# A nanobody against the helix-and-strand face of a plasmid stabilization protein

A tyrosine stands out on this target, sitting on a short strand beside a helical face that mixes hydrophobic and charged side chains. The target is a plasmid stabilization system protein from Idiomarinaceae, possibly a single domain of it, and the binder is a nanobody. All structures and binding changes here are computed, and none has been measured in the lab.

Target sequence: MNTARTLVNYTHVSQVTLTILIRYMNQFIGEVEASAIARELVLATESKLANNPKQFPVCPELEMLGITDYRQVTYKKYKVLFRLDESKQEAHVMALMRQKQSAQQLLIDYVIKAPT

Starting nanobody: EVQLVESGGGTVQPGGSLRLSCEVSGTWDLIDRIGWDRQAPGKQRELVATIASSGRINYADSVKGRFAISRDKDKNTVYLEMNNLKPEDTAVYYCDVISLLRTPDRPRHSWGQGTQVTVSS

Folding the sequences together gives this model.
């Protein structure tokens, strides 16, 4: 039986983190190249999550802290945190960042410190 | 959140010129491209011109050489300069902001309310 493709949506926090990532890259490679890499990352994320998003593990850093509802997919130097909404067959991207960035610190900055 | 305000429409004679403006409030970092669509009565909406975040510009064949799209980042505005206007250019013109990301609440496209362009003798 063919399964429907998983739809990828982006949260407000993910929009903020992608904006930060683009601006970070812009400092080193310029706006055109930074935008191209951002588009590449978005397309790769959607492609990877389309057909079996459960194959991707819980984010290891967050799992060590007892947080188990954020999964991680990687692409080149980047990582993407997402949650699954299986009832709607959707993946909700929560953050996009460089692999070296701390998922824990990002949650502190955008979940805990931004109460509204 | 992106808000759009189109302006610059009006009535002109054949051969005349108009300049449409689309003021885009909000951050441009996640905009993939901005463009203009038009819809004449009884016809399907058609793409007129786009300008991408990279600066790449595309035009529909029917307007190439007559219309020019440009962007002023300092004023958060995209312009469509329309020259040598013809009766077949009569339509409602819509600014169309295409976002890089799809959100749960809305599709990638954001359109304004439109501005009427009428070319008549």
């Amino acid at each position: 039986m063919n399964t429907a493709r998983t739809l990828v949506n982006y949260t407000h926090v993910s929009q903020v983190t992608l904006t930060i990532l683009i601006r970070y890259m812009n400092q080193f490679i310029g706006e055109v190249e930074a935008s191209a890499i951002a588009r590449e990352l978005v397309l790769a994320t959607e492609s990877k999550l389309a057909n079996n998003p459960k194959q991707f593990p819980v984010c290891p850093e967050l799992e060590m802290l007892g947080i188990t509802d954020y999964r991680q997919v990687t692409y080149k130097k980047y990582k993407v945190l997402f949650r699954l909404d299986e009832s709607k067959q959707e993946a909700h991207v929560m953050a996009l960042m460089r692999q070296k960035q701390s998922a824990q610190q990002l949650l502190i900055d955008y979940v805990i410190k931004a109460p509204t | 959140e992106v808000q759009l305000v189109e302006s610059g429409g009006g009535t002109v004679q054949p051969g005349g010129s108009l300049r449409l403006s689309c003021e885009v409030s909000g951050t441009w970092d996640l905009i993939d491209r901005i463009g203009w669509d038009r819809q004449a009565p009884g016809k399907q909406r058609e793409l007129v011109a786009t300008i991408a975040s990279s600066g790449r510009i595309n035009y529909a064949d029917s307007v190439k050489g007559r219309f020019a799209i440009s962007r002023d980042k300092d004023k958060n505005t995209v312009y469509l300069e329309m020259n040598n206007l013809k009766p077949e250019d009569t339509a409602v013109y819509y600014c169309d902001v295409i976002s890089l990301l799809r959100t749960p609440d809305r599709p990638r496209h954001s359109w304004g309310q439109g501005t009427q362009v009428t070319v008549s003798s």

Numbering runs sequentially along each chain rather than by an antibody scheme, and every mutation is in the binder.

The target's tyrosine is Tyr10. In the starting model, the binder's CDR3 places Leu101 against it and against target Gln15, Leu18 and Val42. Binder Leu100 lies on target Arg39 and Val42, Arg102 makes a backbone hydrogen bond with Tyr10, and CDR1's Leu30 meets target Gln15 and Leu18. Salt bridges join binder Asp29, Lys73 and Arg108 to target Arg23, Glu31 and Glu46, respectively.

## 1. S54F

With S54F, predicted binding stays about where it was. Ser54 in CDR2 only grazes target Val32, whereas the phenylalanine rests against Val32, Ala36 and Arg39. CDR3 also picks up contacts with target Tyr10 and Gln15. The added contact brings no clear return, and the serine stays.

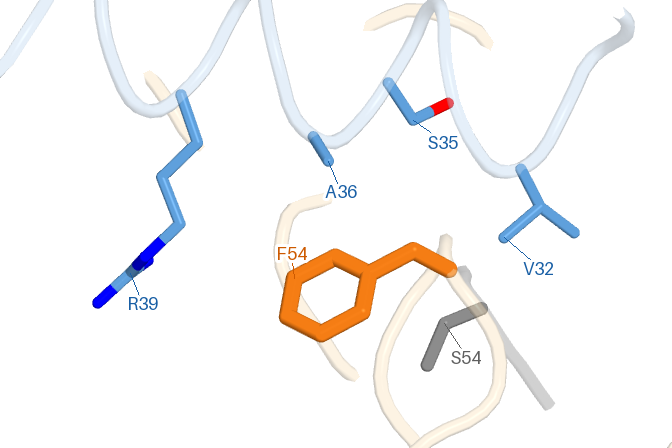
S54F beside target Val32, Ser35, Ala36 and Arg39, with the old side chain in gray, the new one in orange and target residues in blue. The close-ups each come from a single predicted structure, whose polar contacts are dashed; the text follows the consensus of the predictions, so the two can differ.

## 2. D32E/R102G

The model says D32E/R102G leaves the strength of the interface roughly unchanged. In CDR1, the longer Glu32 turns a marginal contact with target Arg39 into a salt bridge. In CDR3, Gly102 gives up the arginine's contact with target Leu7 and its backbone hydrogen bond to Tyr10. A gain may be offsetting a loss, but this mutant cannot separate them. Neither mutation is kept.

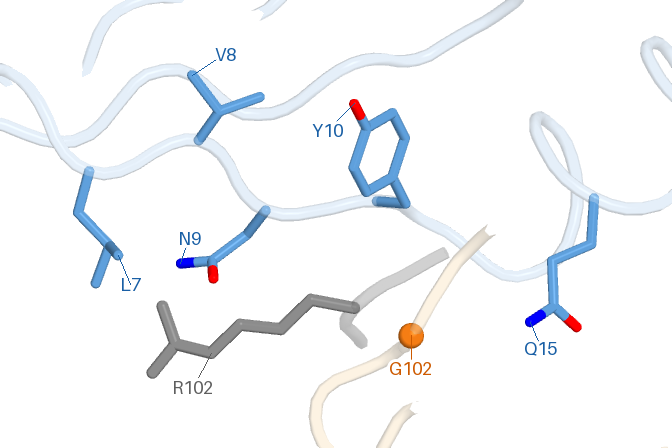
R102G near target Leu7, Val8, Asn9, Tyr10 and Gln15.

## 3. P104A

For predicted binding, P104A is beneficial. Pro104 in CDR3 lies against target Asn9, while the alanine only brushes Asn9 and Tyr10, and binder Arg108 loses its salt bridge to Glu46. These contacts do not explain the gain. Removing proline's backbone constraint may let the loop settle more comfortably. P104A is carried forward.

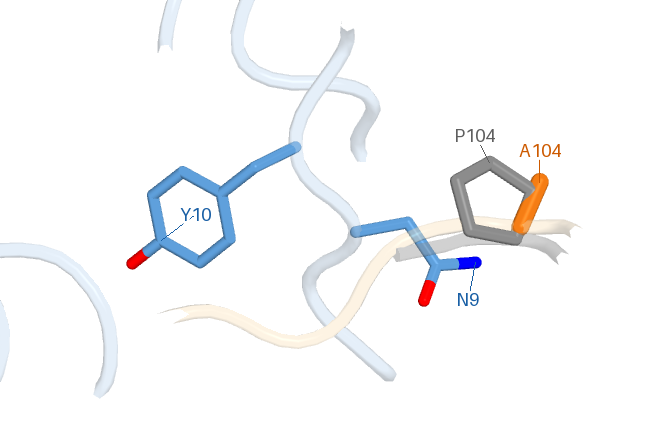
P104A next to target Asn9 and Tyr10.

## 4. L100Y/L101T

Placed in the best design so far, L100Y/L101T seems strongly unfavorable to predicted binding. The two CDR3 leucines together cover target Tyr10, Gln15, Leu18, Ala38, Arg39 and Val42. With a bulky tyrosine and a small, polar threonine in their place, the model finds no reliable docking arrangement. Either mutation could be responsible, and both are dropped.

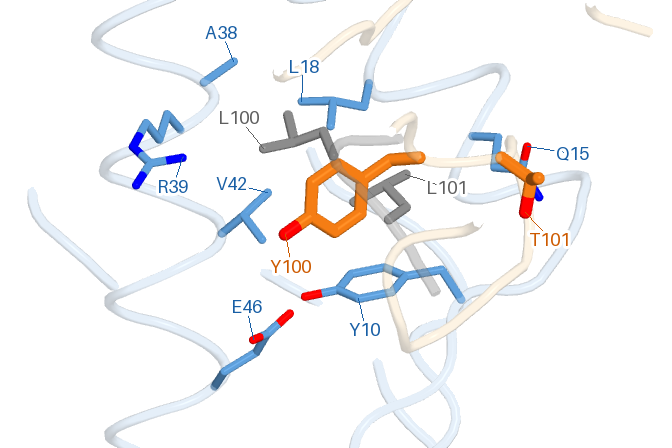
L100Y/L101T laid onto the earlier design's pose, among target Tyr10, Leu18, Ala38, Arg39 and Val42.

## 5. D29N/L100A

When it comes to D29N/L100A, predicted binding gets much worse. Asparagine lacks the charge that pairs binder Asp29 with target Arg23, and alanine removes most of the side chain that meets target Ala38, Arg39 and Val42. The mutant cannot be placed with confidence, and the two effects cannot be told apart. It is set aside.

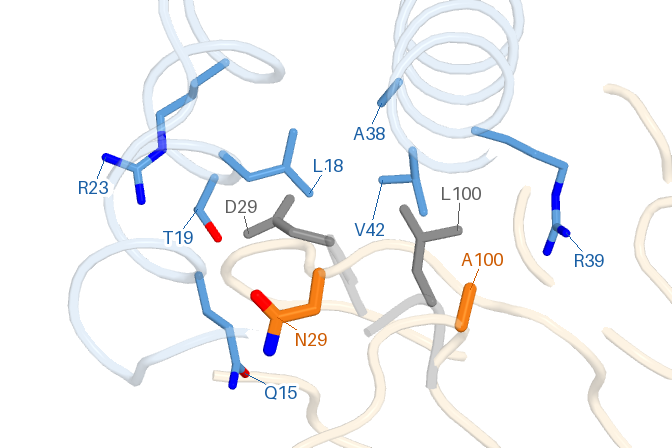
D29N/L100A with target Thr19, Arg23, Ala38, Arg39 and Val42.

## 6. R106G

The model says R106G weakens the interface. Arg106 in CDR3 makes only glancing contact with target Gln15, and glycine makes none consistently. So small a loss is a thin explanation, and glycine may also make the loop too flexible. The arginine stays.

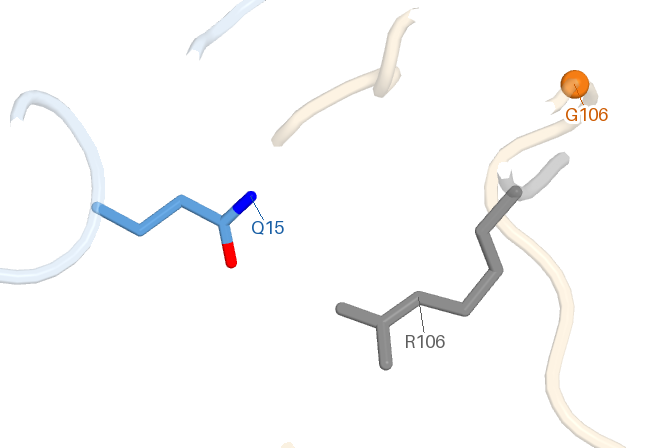
R106G near target Gln15.

## 7. D29Y

For predicted binding, D29Y is detrimental. The CDR1 tyrosine keeps contact with target Thr19 and reaches Ile22, but forfeits the salt bridge to Arg23. Binder Leu30 also leaves target Gln15, and binder Lys73 loses its pairing with Glu31. An aromatic ring appears to be a poor trade for the charge, so Asp29 is retained.

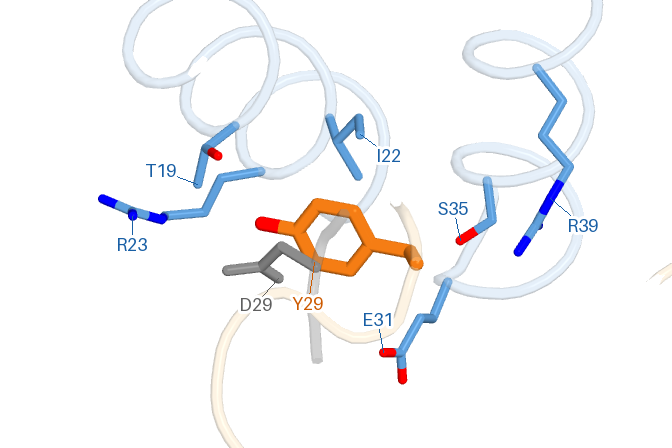
D29Y among target Thr19, Ile22, Arg23 and Glu31.

## 8. T27Y

It seems that T27Y favors binding in the modelled complex. Thr27 in CDR1 hardly reaches target Arg23, while the tyrosine lies along target His12, Gln15 and Val16 and hydrogen-bonds to His12. A close approach of like charges, binder Arg33 and target Arg39, also disappears. The ring probably helps by covering helix surface that threonine leaves unused. T27Y joins P104A in the best design so far.

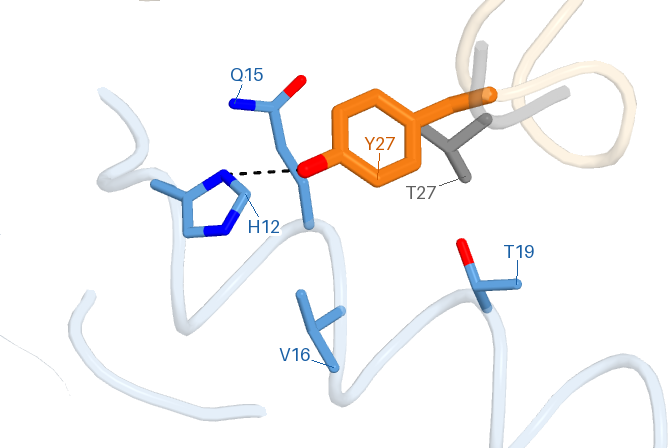
T27Y against target His12, Gln15, Val16 and Thr19, with the old binder laid onto the new pose.

## 9. R102F

With R102F, predicted binding gets much worse. Arg102 in CDR3 rests on target Leu7 and hydrogen-bonds to Tyr10 through its backbone. Phenylalanine loses both interactions and only skims target Tyr10, Val42 and Glu46, while binder Leu100 comes away from Val42. Glycine lost the same strand contacts without an overall penalty, although alongside D32E, so the ring may do further harm by displacing the loop. The mutation is dropped.

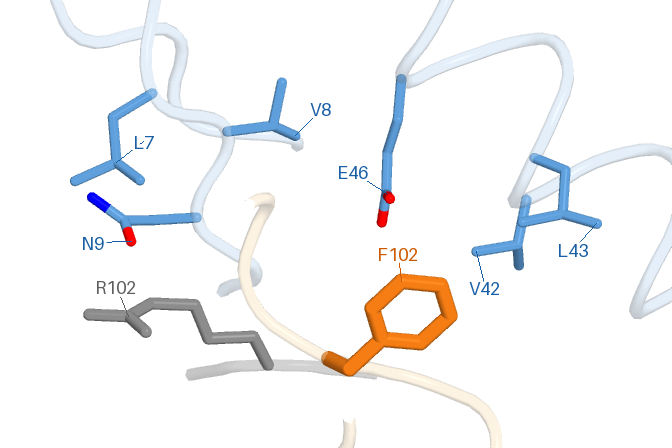
R102F near target Leu7, Asn9, Val42 and Glu46.

## 10. R108H

According to the model, R108H weakens the interface. In the best design so far, CDR3's Arg108 again forms a salt bridge with target Glu46. Histidine, shorter and mostly uncharged, makes no lasting contact with the target, and binder Leu100 slips off Ala38 and Val42. The lost charge pair plausibly contributes, though P104A improves the prediction despite losing it too. Arg108 stays.

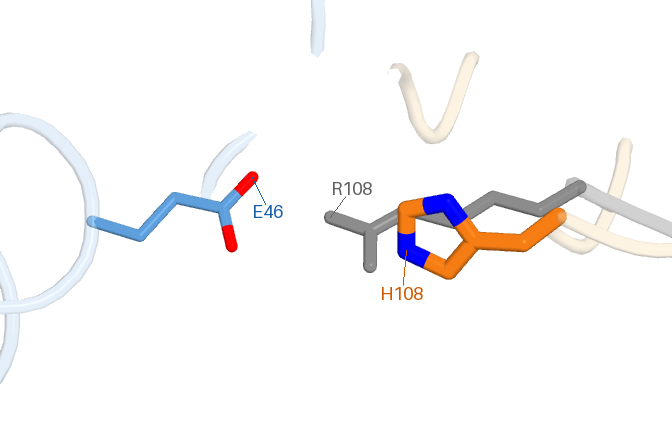
R108H near target Glu46.

## 11. L100F

For predicted binding, L100F is highly detrimental. The CDR3 leucine sits against target Ala38, Arg39 and Val42. Phenylalanine keeps Arg39 but shifts toward Ser35, leaving the two hydrophobic partners. Both side chains are nonpolar, so this single mutation suggests that size and shape matter here. Leucine is retained.

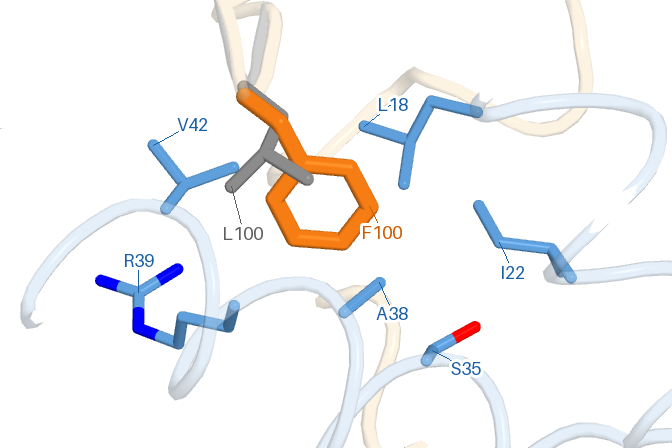
L100F among target Ser35, Ala38, Arg39 and Val42.

## 12. D29W/R102W

Added to the best design so far, D29W/R102W looks very unfavorable to predicted binding. Large indole rings replace the binder's partner for target Arg23 and its link to the strand at Leu7 and Tyr10. No dependable pose emerges. This agrees with the earlier aromatic mutants at both positions, without showing which tryptophan costs more. Neither is kept.

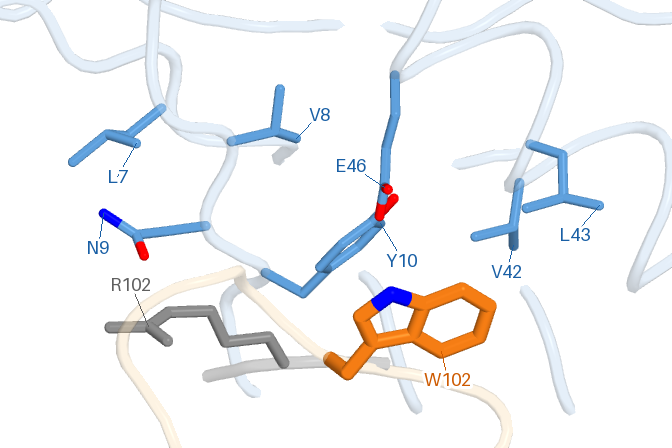
R102W with target Leu7, Tyr10, Val42 and Glu46.

## 13. D29E/R108L

As for D29E/R108L, predicted binding stays about level. Binder Glu29 preserves the salt bridge to target Arg23 and adds contact with Ile22, while Leu108 gives up the bridge to Glu46. Binder Tyr27 moves toward target Thr19, losing its Gln15 contact and its hydrogen bond to His12. A benefit at position 29 could be cancelling a cost at 108, but neither is isolated. The pair is not adopted.

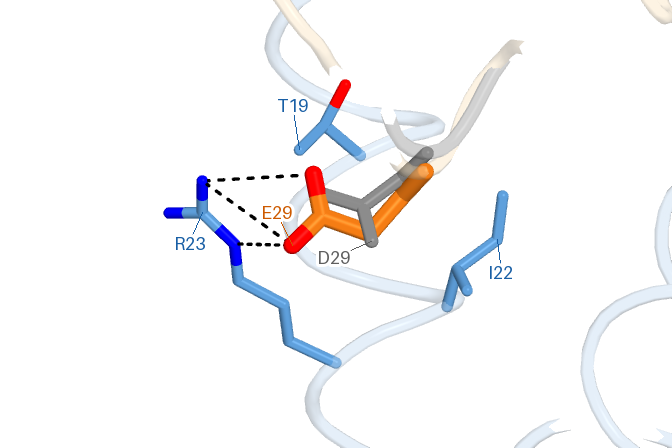
D29E beside target Thr19, Ile22 and Arg23.

## 14. L101I

The model says L101I leaves the interface about as strong as before. In CDR3, isoleucine still meets target Tyr10, Gln15 and Val42, though no longer Leu18. Binder Thr103 gains contact with Gln15, and Leu100 loses Ala38 and Val42, so losing those Leu100 contacts is not always costly. An aliphatic side chain of the same size appears acceptable at 101, but without a gain the leucine stays.

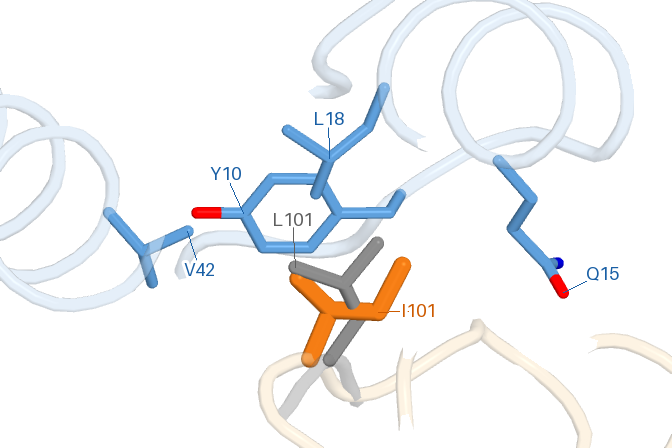
L101I among target Tyr10, Gln15, Leu18 and Val42.

## 15. D29Y

For predicted binding, D29Y, now in a design that carries Tyr27, is strongly detrimental. Tyr29 touches target Ile22 but loses Thr19 and the Arg23 salt bridge. Binder Tyr27 also loses its hold on target His12 and Gln15, and binder Lys73 leaves Glu31. The penalty may be larger this time because the ring also disturbs its neighbor in CDR1. The mutant is discarded.

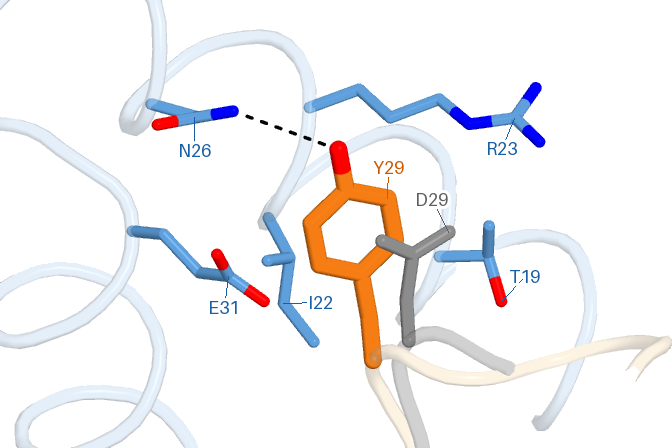
D29Y near target Thr19, Ile22, Arg23, Asn26 and Glu31.

## 16. L30P/L100V

It seems that L30P/L100V is very unfavorable to binding as modelled. Binder Leu30 normally contacts target Gln15 and Leu18, and Leu100 reaches Ala38, Arg39 and Val42. Proline restricts the CDR1 backbone, and valine shortens the reach of CDR3. The model cannot settle on a pose, and either change might be the cause. Both leucines remain.

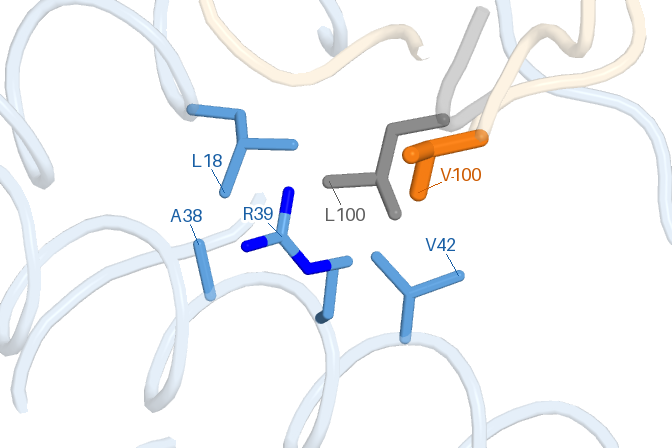
L100V with target Leu18, Ala38, Arg39 and Val42.

## 17. L101Q

With L101Q, predicted binding falls sharply. Glutamine is close to leucine in size, but brings a polar amide to the CDR3 position that faces target Tyr10, Gln15, Leu18 and Val42. No trustworthy pose is found. Since isoleucine is tolerated, the likely problem is polarity in a largely hydrophobic patch. Leu101 is kept.

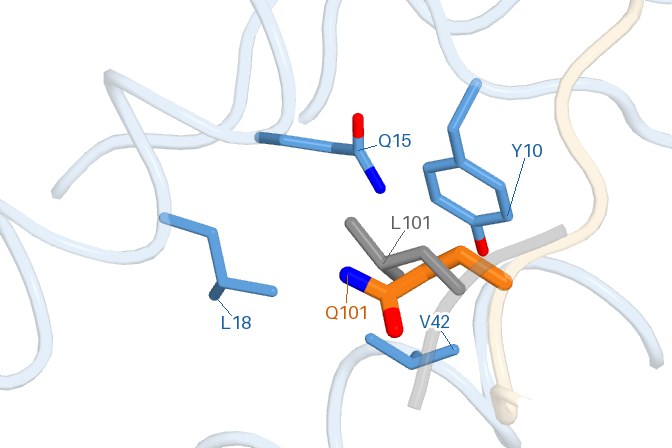
L101Q with target Tyr10, Gln15, Leu18 and Val42.

## 18. D29E/I57L

The model says D29E/I57L strengthens the interface. Binder Glu29 keeps the Arg23 salt bridge and the Thr19 contact while extending to target Ile22. Binder Tyr27 again gains target Thr19 and loses its hydrogen bond to His12. Position 57 in CDR2 has no consistent target contact with either side chain. Glu29 is the more visible explanation, but it is never tested alone, and Leu57 could act indirectly. Both mutations are carried forward.

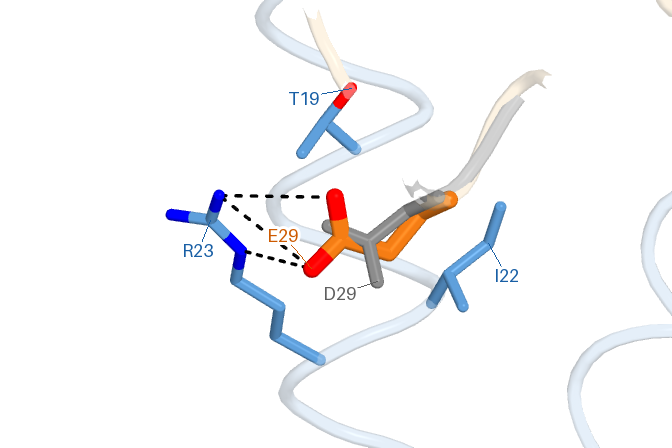
D29E against target Thr19, Ile22 and Arg23.

## The resulting design

The best design overall carries T27Y/D29E/I57L/P104A. It is predicted to bind far better than the starting nanobody, with moderate confidence in the modelled interface.

Final nanobody: EVQLVESGGGTVQPGGSLRLSCEVSGYWELIDRIGWDRQAPGKQRELVATIASSGRLNYADSVKGRFAISRDKDKNTVYLEMNNLKPEDTAVYYCDVISLLRTADRPRHSWGQGTQVTVSS

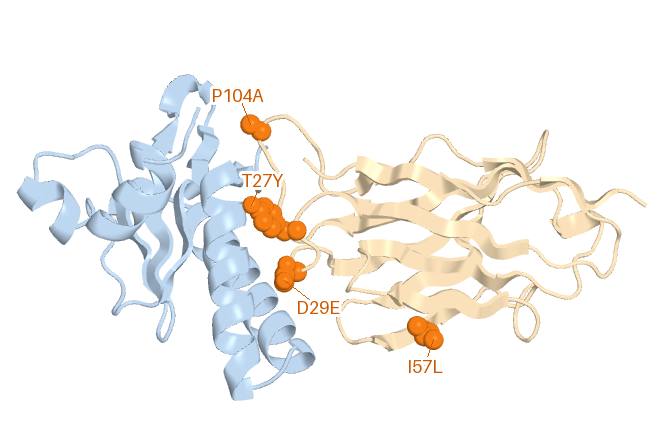
The whole final complex, with the target in pale blue, the binder in pale orange and side chains that differ from the start as orange spheres.

## What this target wants from a binder

The predictions favor a core of medium-sized aliphatic side chains. Binder position 101 suits leucine or isoleucine against target Tyr10 and Val42, and position 100 suits leucine against Ala38, Arg39 and Val42. Binder Leu30 adjoins them at target Gln15 and Leu18, though it is never varied alone.

Along the target helix, the predictions favor tyrosine at binder position 27, which ends up on Val16 and Thr19 without needing its His12 hydrogen bond. They also favor an acid at 29 facing target Arg23, with glutamate in the best design. In CDR3, they support Arg102 along the target strand, alanine over proline at 104, and Arg108 opposite target Glu46. The final model has further salt bridges from binder Asp32 to target Arg39 and from binder Arg71 and Lys73 to target Glu31, whose separate value is untested.

The predictions argue against aromatic rings at binder positions 29, 100 and 102, a polar side chain at 101, glycine at 106 and histidine at 108. Extra contact alone is a poor guide, since phenylalanine at 54 adds some with no clear predicted benefit.